User: How does this starting minibinder sit on its target, a bacterial multidrug transporter or one domain of it?

Starting design: SSFFEYPEDLVYLIRQAVFSTEEGEEIKKEILKAAEENDKDALIAATEKLFRAFFPEGNKDMVDKVISDMREMVENNFEKVKKLVLKELSQ

Target: MISERDWKLFRKRLPEWQERHMQALLDEYVAIIAGDGNPSTKFWKLEGRLKKDVRHVGVQAEMSRSRMDLNLLCLLREKAITTSDLDGFSDELKTYLADLQK

The two are predicted to dock like this:
Amino acid sequence: MISERDWKLFRKRLPEWQERHMQALLDEYVAIIAGDGNPSTKFWKLEGRLKKDVRHVGVQAEMSRSRMDLNLLCLLREKAITTSDLDGFSDELKTYLADLQK
Amino acid sequence: SSFFEYPEDLVYLIRQAVFSTEEGEEIKKEILKAAEENDKDALIAATEKLFRAFFPEGNKDMVDKVISDMREMVENNFEKVKKLVLKELSQ
Repeated sequence: MISERDWKLFRKRLPEWQERHMQALLDEYVAIIAGDGNPSTKFWKLEGRLKKDVRHVGVQAEMSRSRMDLNLLCLLREKAITTSDLDGFSDELKTYLADLQK
Repeated sequence: SSFFEYPEDLVYLIRQAVFSTEEGEEIKKEILKAAEENDKDALIAATEKLFRAFFPEGNKDMVDKVISDMREMVENNFEKVKKLVLKELSQ
């Protein structure tokens, strides 16, 4: 069962993590735009990136209590968060998820 | 406790893993075929293959737990999982 404390913290942290993730993506898109190459090559590279990136959990994760564990697992796997981002969550949850990084 | 409270949670992870895994589209075909053929064991095996590919460097105990929870969900809810797979993975 998900603790009320962990759920409350997740609701606070998830928007911050998503903004951070999307800012990192935007920085990469700027690098594509400003980089070398033909305008057409850069245009279709950017379009391809946007189509792929919009599907990732760092963008799509829902504020869902029943899926909190799954969203944390996916966020860690996709490297949108690290184990240090879990500071303040319960030891039970951190132990449960920390093995992903071993 | 289980990573999957409802069959919809399992199918949610399957969708994420398909999109994020290099072999995902090929394994999706196996999952859809298993569902179409009412083959519970094939569905479990293909989904296990998907999750192991999704977590290639994940801790063995954590990955085994995800797979054990998936197996239990499919074993107990095969008809609902099958329906959701056919609905949500067929584009």

Model: Along the binder's first helix, D9 forms a salt bridge with target R67, Y12 hydrogen-bonds to target N71, and F19 lies against target R55. Binder F3, F4, F54, F55 and M62 cover a largely hydrophobic surface that includes target L70, L73, C74, Y96 and L100. Binder N59 and target D99 share a backbone hydrogen bond. Every structure and effect here is computed, with no binding measurements behind it.

User: Does Y12H leave predicted binding better or worse than the start?

Model: Worse. In the first helix, Y12 rests on target R67 and hydrogen-bonds to N71. With histidine the binder cannot be placed reliably, so there are no new contacts to compare. The start remains the baseline, the best design so far.

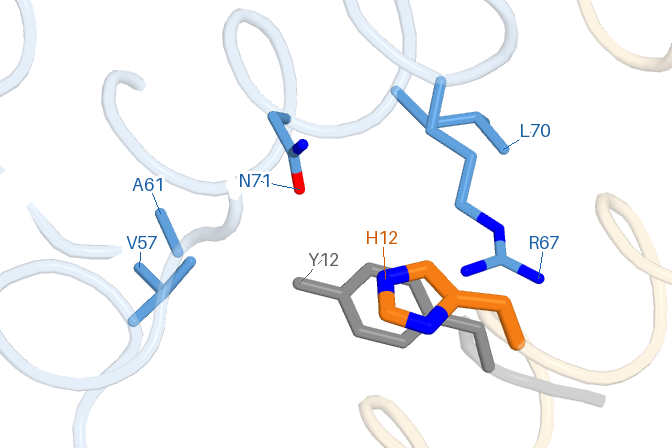
Y12H near target R67, L70 and N71, with the old side chain gray, the new one orange and target residues blue. Here and below, any dashes link polar atoms that lie close in one sampled model; the discussion ignores those that don't recur across predictions.

User: Would F54Y make the modelled binder hold the target any differently?

Model: Yes, it is predicted to bind more strongly. This third-helix residue keeps its backbone hydrogen bond to target R77, gives up packing on C74, and now touches and hydrogen-bonds to E78. The added hydroxyl probably suits that carboxylate. F54Y joins the baseline.

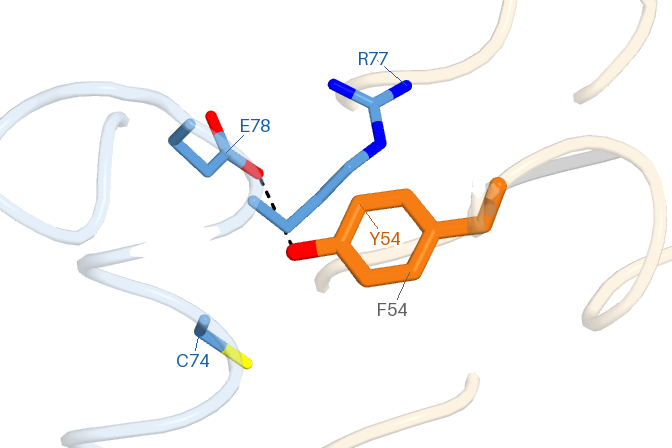
F54Y beside target C74, R77 and E78.

User: Rate F19L as a change to binding.

Model: Harmful, the prediction suggests, so F19 stays. Its ring reaches from the first helix to target K52 and R55, whereas leucine reaches only R55. Binder Q16 gains contacts, but binder F4 leaves target L70 and binder S20 loses a hydrogen bond to target E78, so the cost may not be local.

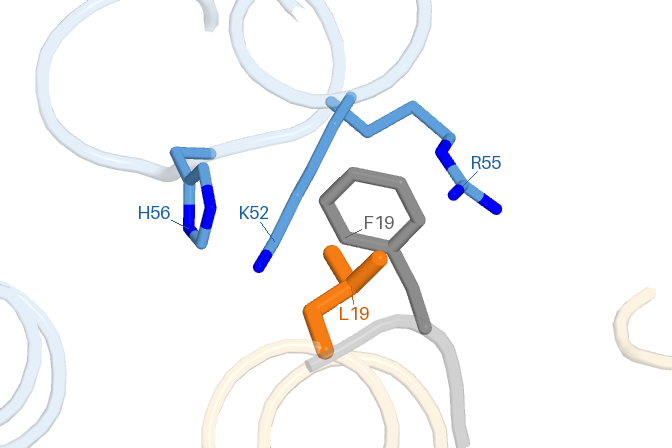
F19L beside target K52, R55 and H56.

User: Tell me whether F55L is expected to bind better or worse than the baseline.

Model: Worse, and the baseline stands. From the loop after the third helix, F55 touches target L73 and R77. The smaller leucine keeps only L73, and neighbouring binder Y54 stops packing against target E78, which may explain the drop in this setting.

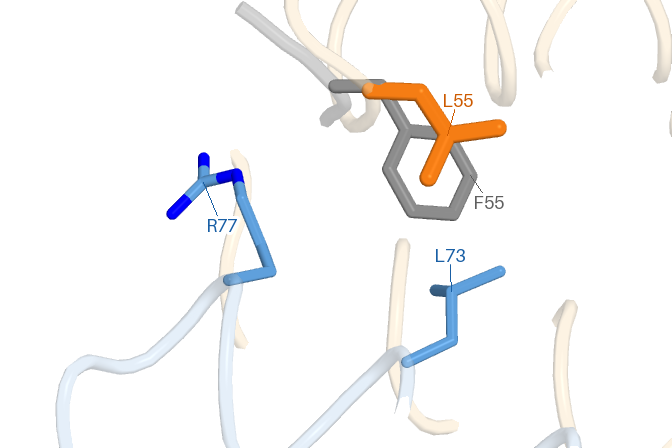
F55L with target L73 and R77.

User: Would F55Y change predicted binding?

Model: Yes, it comes out far weaker. Tyrosine meets target L73 and R77 just as phenylalanine does, so the contacts don't explain this. One possibility is that its hydroxyl is buried without a partner.

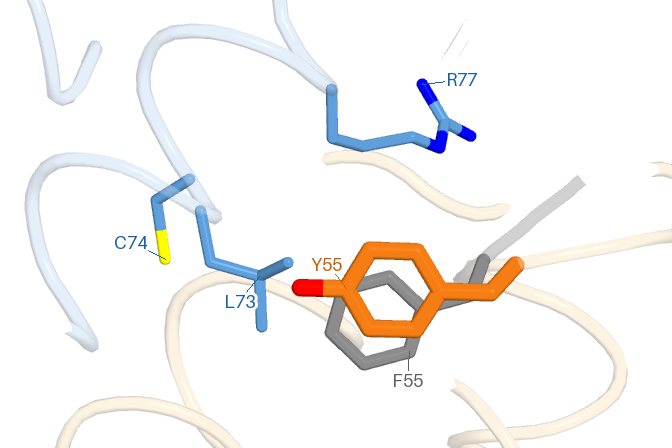
F55Y with target L73, C74 and R77.

User: How would you rate Q16R?

Model: Most likely neutral, by the prediction. In the first helix, glutamine hydrogen-bonds to target E78. Arginine makes that a salt bridge, bonds to the backbone of target R55 and lies against V57 and C74. The extra contacts bring no evident gain, so Q16 stays.

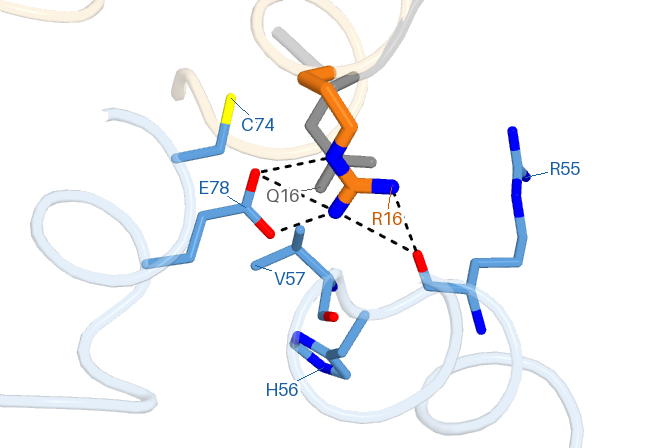
Q16R among target R55, V57, C74 and E78.

User: Is F55M better or worse for modelled binding?

Model: Worse. The flexible methionine trades target L73 and R77 for L100, and binder Y54 loses its hold on target E78. Unsettling that neighbour may contribute.

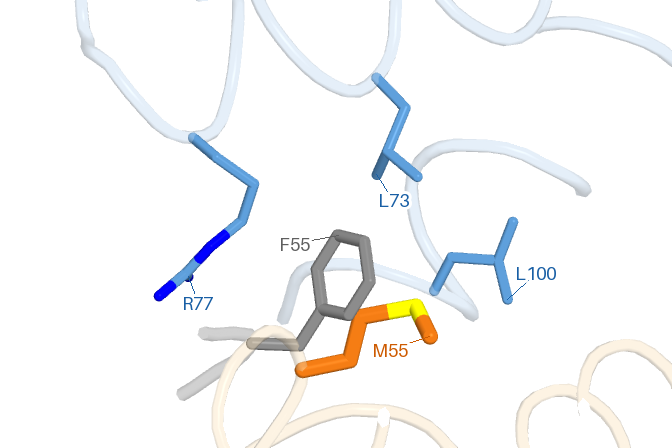
F55M near target L73, R77 and L100.

User: Would a design with M62A bind any differently?

Model: Yes, more strongly in the prediction. Methionine in the fourth helix touches target Y96, D99 and L100, and alanine keeps the latter two. Some contacts elsewhere disappear, but binder F3 gains target L97 and L100, and the backbone of binder S1 bonds to target Y96. A shorter side chain may let the surfaces settle together. The baseline is now F54Y/M62A.

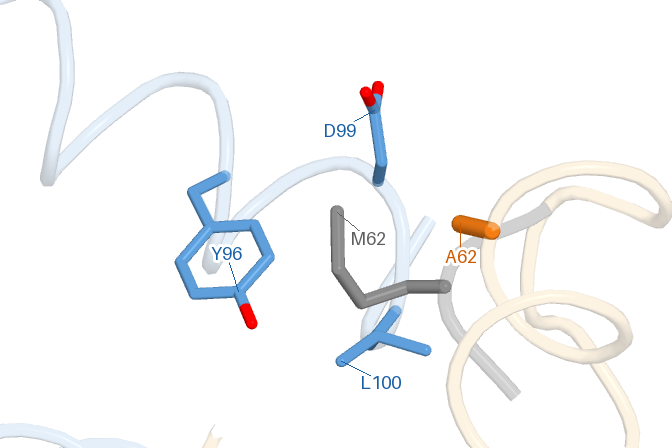
M62A facing target Y96, D99 and L100.

User: Rate F55I against that baseline.

Model: Predicted to be very harmful. Both side chains touch target L73 and L100, but the contacts that binder S1 and F3 just gained are lost. Isoleucine branches next to the backbone, which may sit badly in this loop.

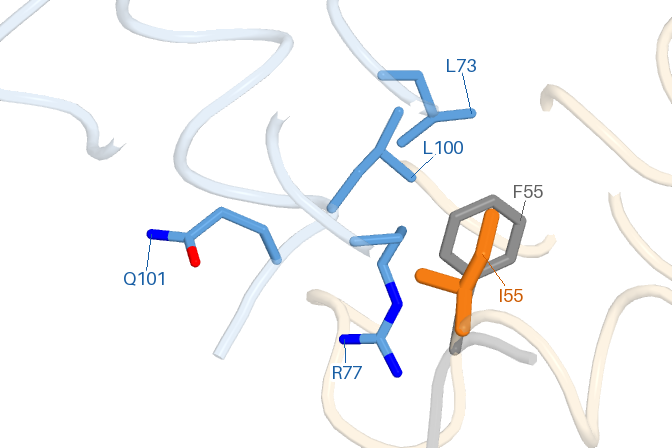
F55I near target L73, R77 and L100.

User: Does Y54T/F55L leave predicted binding better or worse?

Model: Far worse. In the baseline, Y54 engages target R77 and E78, while F55 covers target L73 and L100. The new design has no dependable placement. Removing adjacent rings may strip away too much packing, though neither substitution is isolated here.

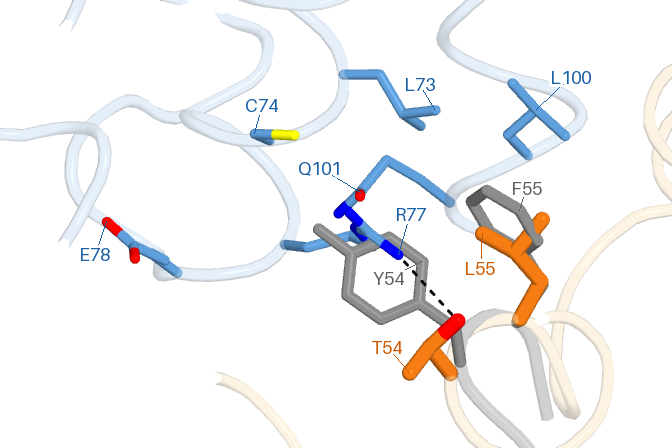
Y54T/F55L with target L73, R77, E78 and L100.

User: Would Y12F make a difference?

Model: No, essentially none to predicted binding. Phenylalanine keeps the packing against target R67 and L70 but cannot hydrogen-bond to N71, suggesting that the ring matters more than the hydroxyl. The baseline keeps Y12.

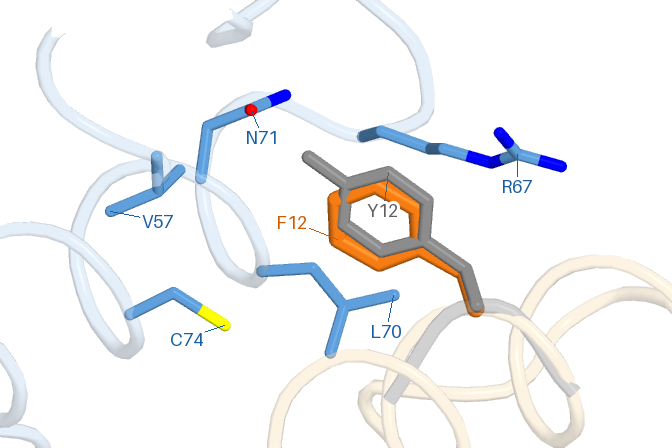
Y12F beside target R67, L70 and N71.

User: How does L13F/A62G rate?

Model: Very harmful, the prediction indicates. In the first helix, L13 touches target L70, and phenylalanine adds L73 and C74. Glycine gives up alanine's packing on target D99 and only grazes L100. The ring may crowd the interface, or glycine may loosen the fourth helix; their effects can't be separated.

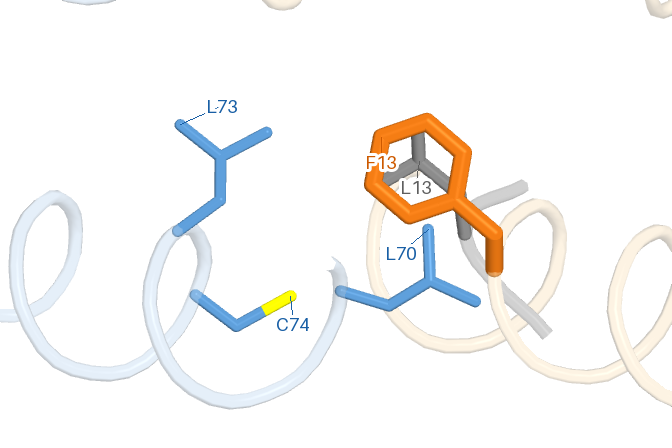
L13F against target L70, L73 and C74.

User: Tell me whether F3L/F55L is expected to bind better or worse.

Model: Better. In the opening loop, leucine keeps F3's contacts with target D69, L70 and Y96 but releases L73, L97 and L100. Binder L55 covers target L73 and L100 as F55 did. Binder Q16 gains target R55 and V57, while binder Y54 loses its hydrogen bond to target E78. F55L alone hurts an earlier baseline, so its effect probably depends on its surroundings, and neither substitution gets sole credit. Both join the baseline.

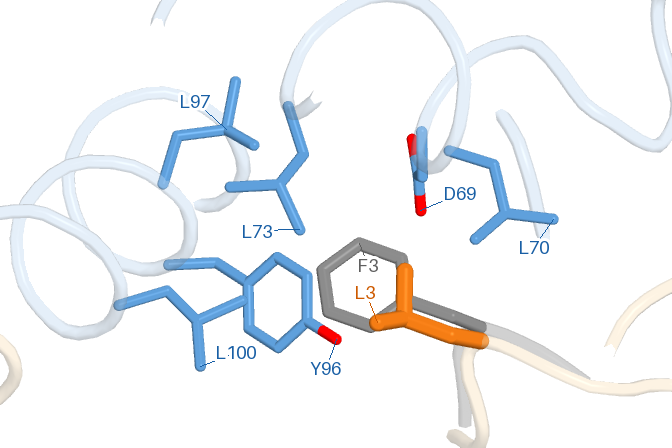
F3L among target D69, L70, L73, Y96, L97 and L100.

User: Would A62F alter modelled binding?

Model: Yes, it becomes far weaker. Alanine rests on target D99, whereas the ring reaches L73 and L100. Binder L55 loses target L100, and binder N59 loses its backbone bond to target D99. Bulk here seems to displace the neighbours.

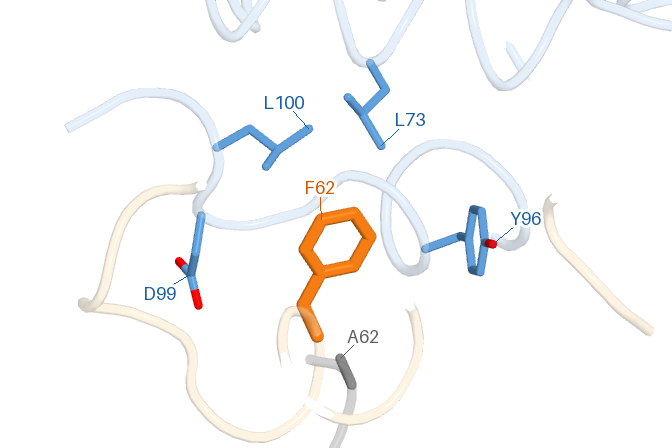
A62F facing target L73, D99 and L100.

User: Rate S20N.

Model: Neutral, most likely, for predicted binding. Serine only brushes target E78, and asparagine only brushes H56 and E78, so this position seems peripheral. S20 stays.

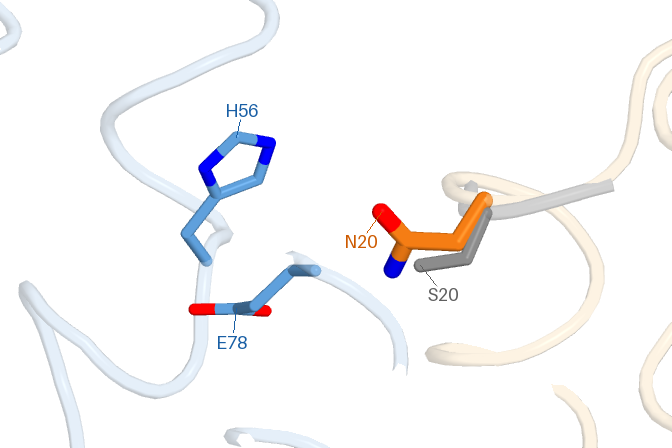
S20N near target H56 and E78.

User: Is Q16G better or worse?

Model: Neither; computed binding looks about equal. Glutamine bonds to the backbone of target R55 and lies against V57 and C74, while glycine scarcely reaches C74. Binder Y12 gains target L70, which may compensate. The baseline is unchanged.

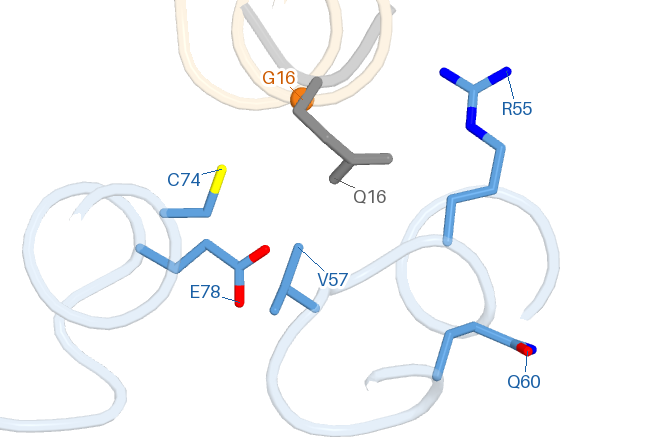
Q16G near target R55, V57 and C74.

User: Would Y12G/E57K bind any differently?

Model: Yes, more weakly, by the prediction. Glycine loses tyrosine's contacts with target R67 and N71, while binder loop residue 57 hardly meets target K102 with either charge. Losing the ring is a plausible cause, but the charge reversal can't be excluded.

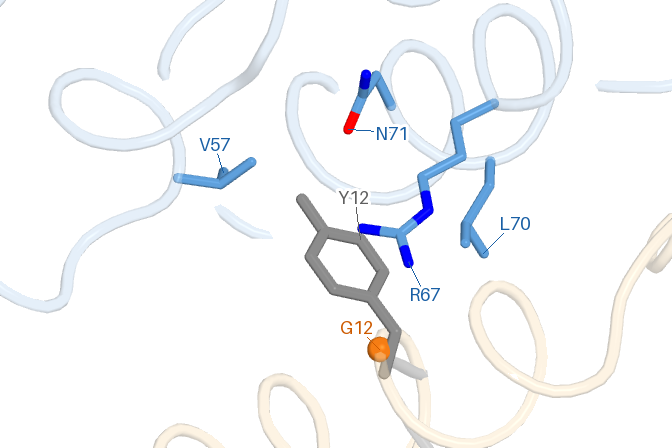
Y12G near target R67, L70 and N71.

User: What is your rating of F19S/V66R?

Model: Expected to be very harmful. Binder F19 lies on target R55, and V66, in the binder's fourth helix, on target L100. With both replaced, no reliable arrangement emerges. Each substitution puts a polar group in place of nonpolar packing, so either could be responsible.

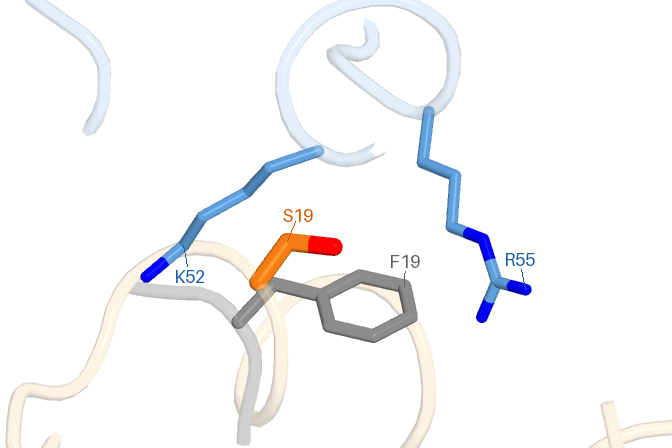
F19S near target K52 and R55.

User: On the current baseline, does F19L leave predicted binding better or worse?

Model: Better, and it is carried forward. Here phenylalanine touches only target R55, while leucine touches R55 and H56. On the earlier baseline, the same substitution gives up target K52 without gaining H56, which may explain the opposite outcomes.

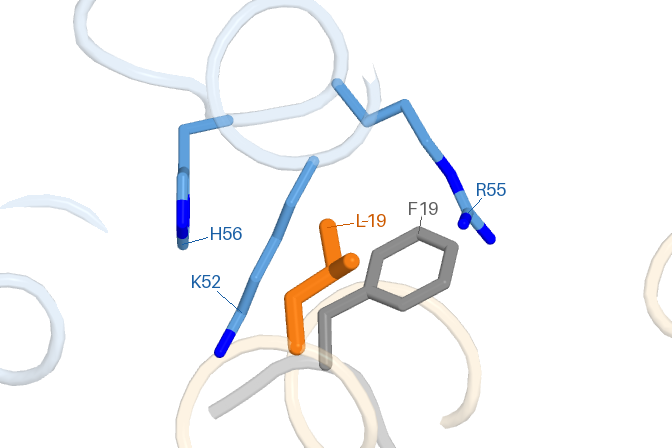
F19L beside target K52, R55 and H56.

User: Which design comes out best overall?

Model: The one carrying F3L/F19L/F54Y/F55L/M62A, which has a confidently modelled interface and is predicted to bind far better than the start.

Its sequence: SSLFEYPEDLVYLIRQAVLSTEEGEEIKKEILKAAEENDKDALIAATEKLFRAYLPEGNKDAVDKVISDMREMVENNFEKVKKLVLKELSQ

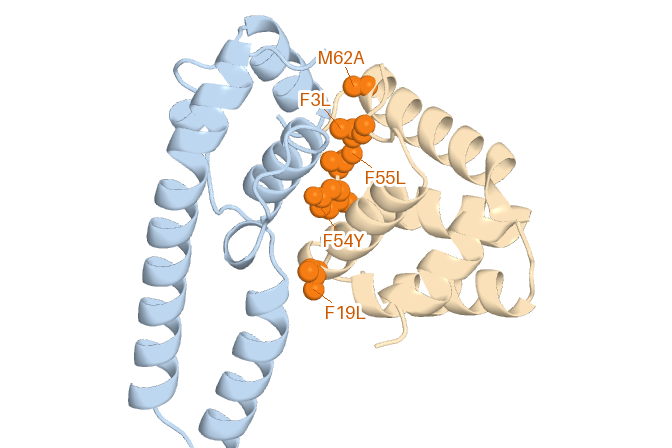
The whole final complex, with the target pale blue, the binder pale orange and side chains that differ from the start as orange spheres.

User: What does this target want from a binder?

Model: The predictions favor well-fitted hydrophobic cover for target L70, L73, Y96 and L100, supplied by binder L3, L13 and L55, with binder L19 against target R55 and H56. The leucines depend on context: those at binder positions 3 and 55 help as a pair, and those at 19 and 55 each hurt an earlier baseline.

They also favor tyrosine or phenylalanine at binder position 12, against target R67, and tyrosine at 54, against target R77, although its hydrogen bond to target E78 does not persist. Alanine suits binder position 62, beside target D99. The salt bridge from binder D9 to target R67 and the backbone bond from binder N59 to target D99 appear in both the starting and final designs, though neither residue is varied. Binder positions 16 and 20 tolerate the substitutions tried, so extra contacts alone promise little.

In the binder, the predictions argue against histidine at 12, a bulky ring at 62, and tyrosine, isoleucine or methionine at 55. They also disfavor Y54T/F55L, L13F/A62G, Y12G/E57K and F19S/V66R, each of which cuts back a packing side chain alongside a second change.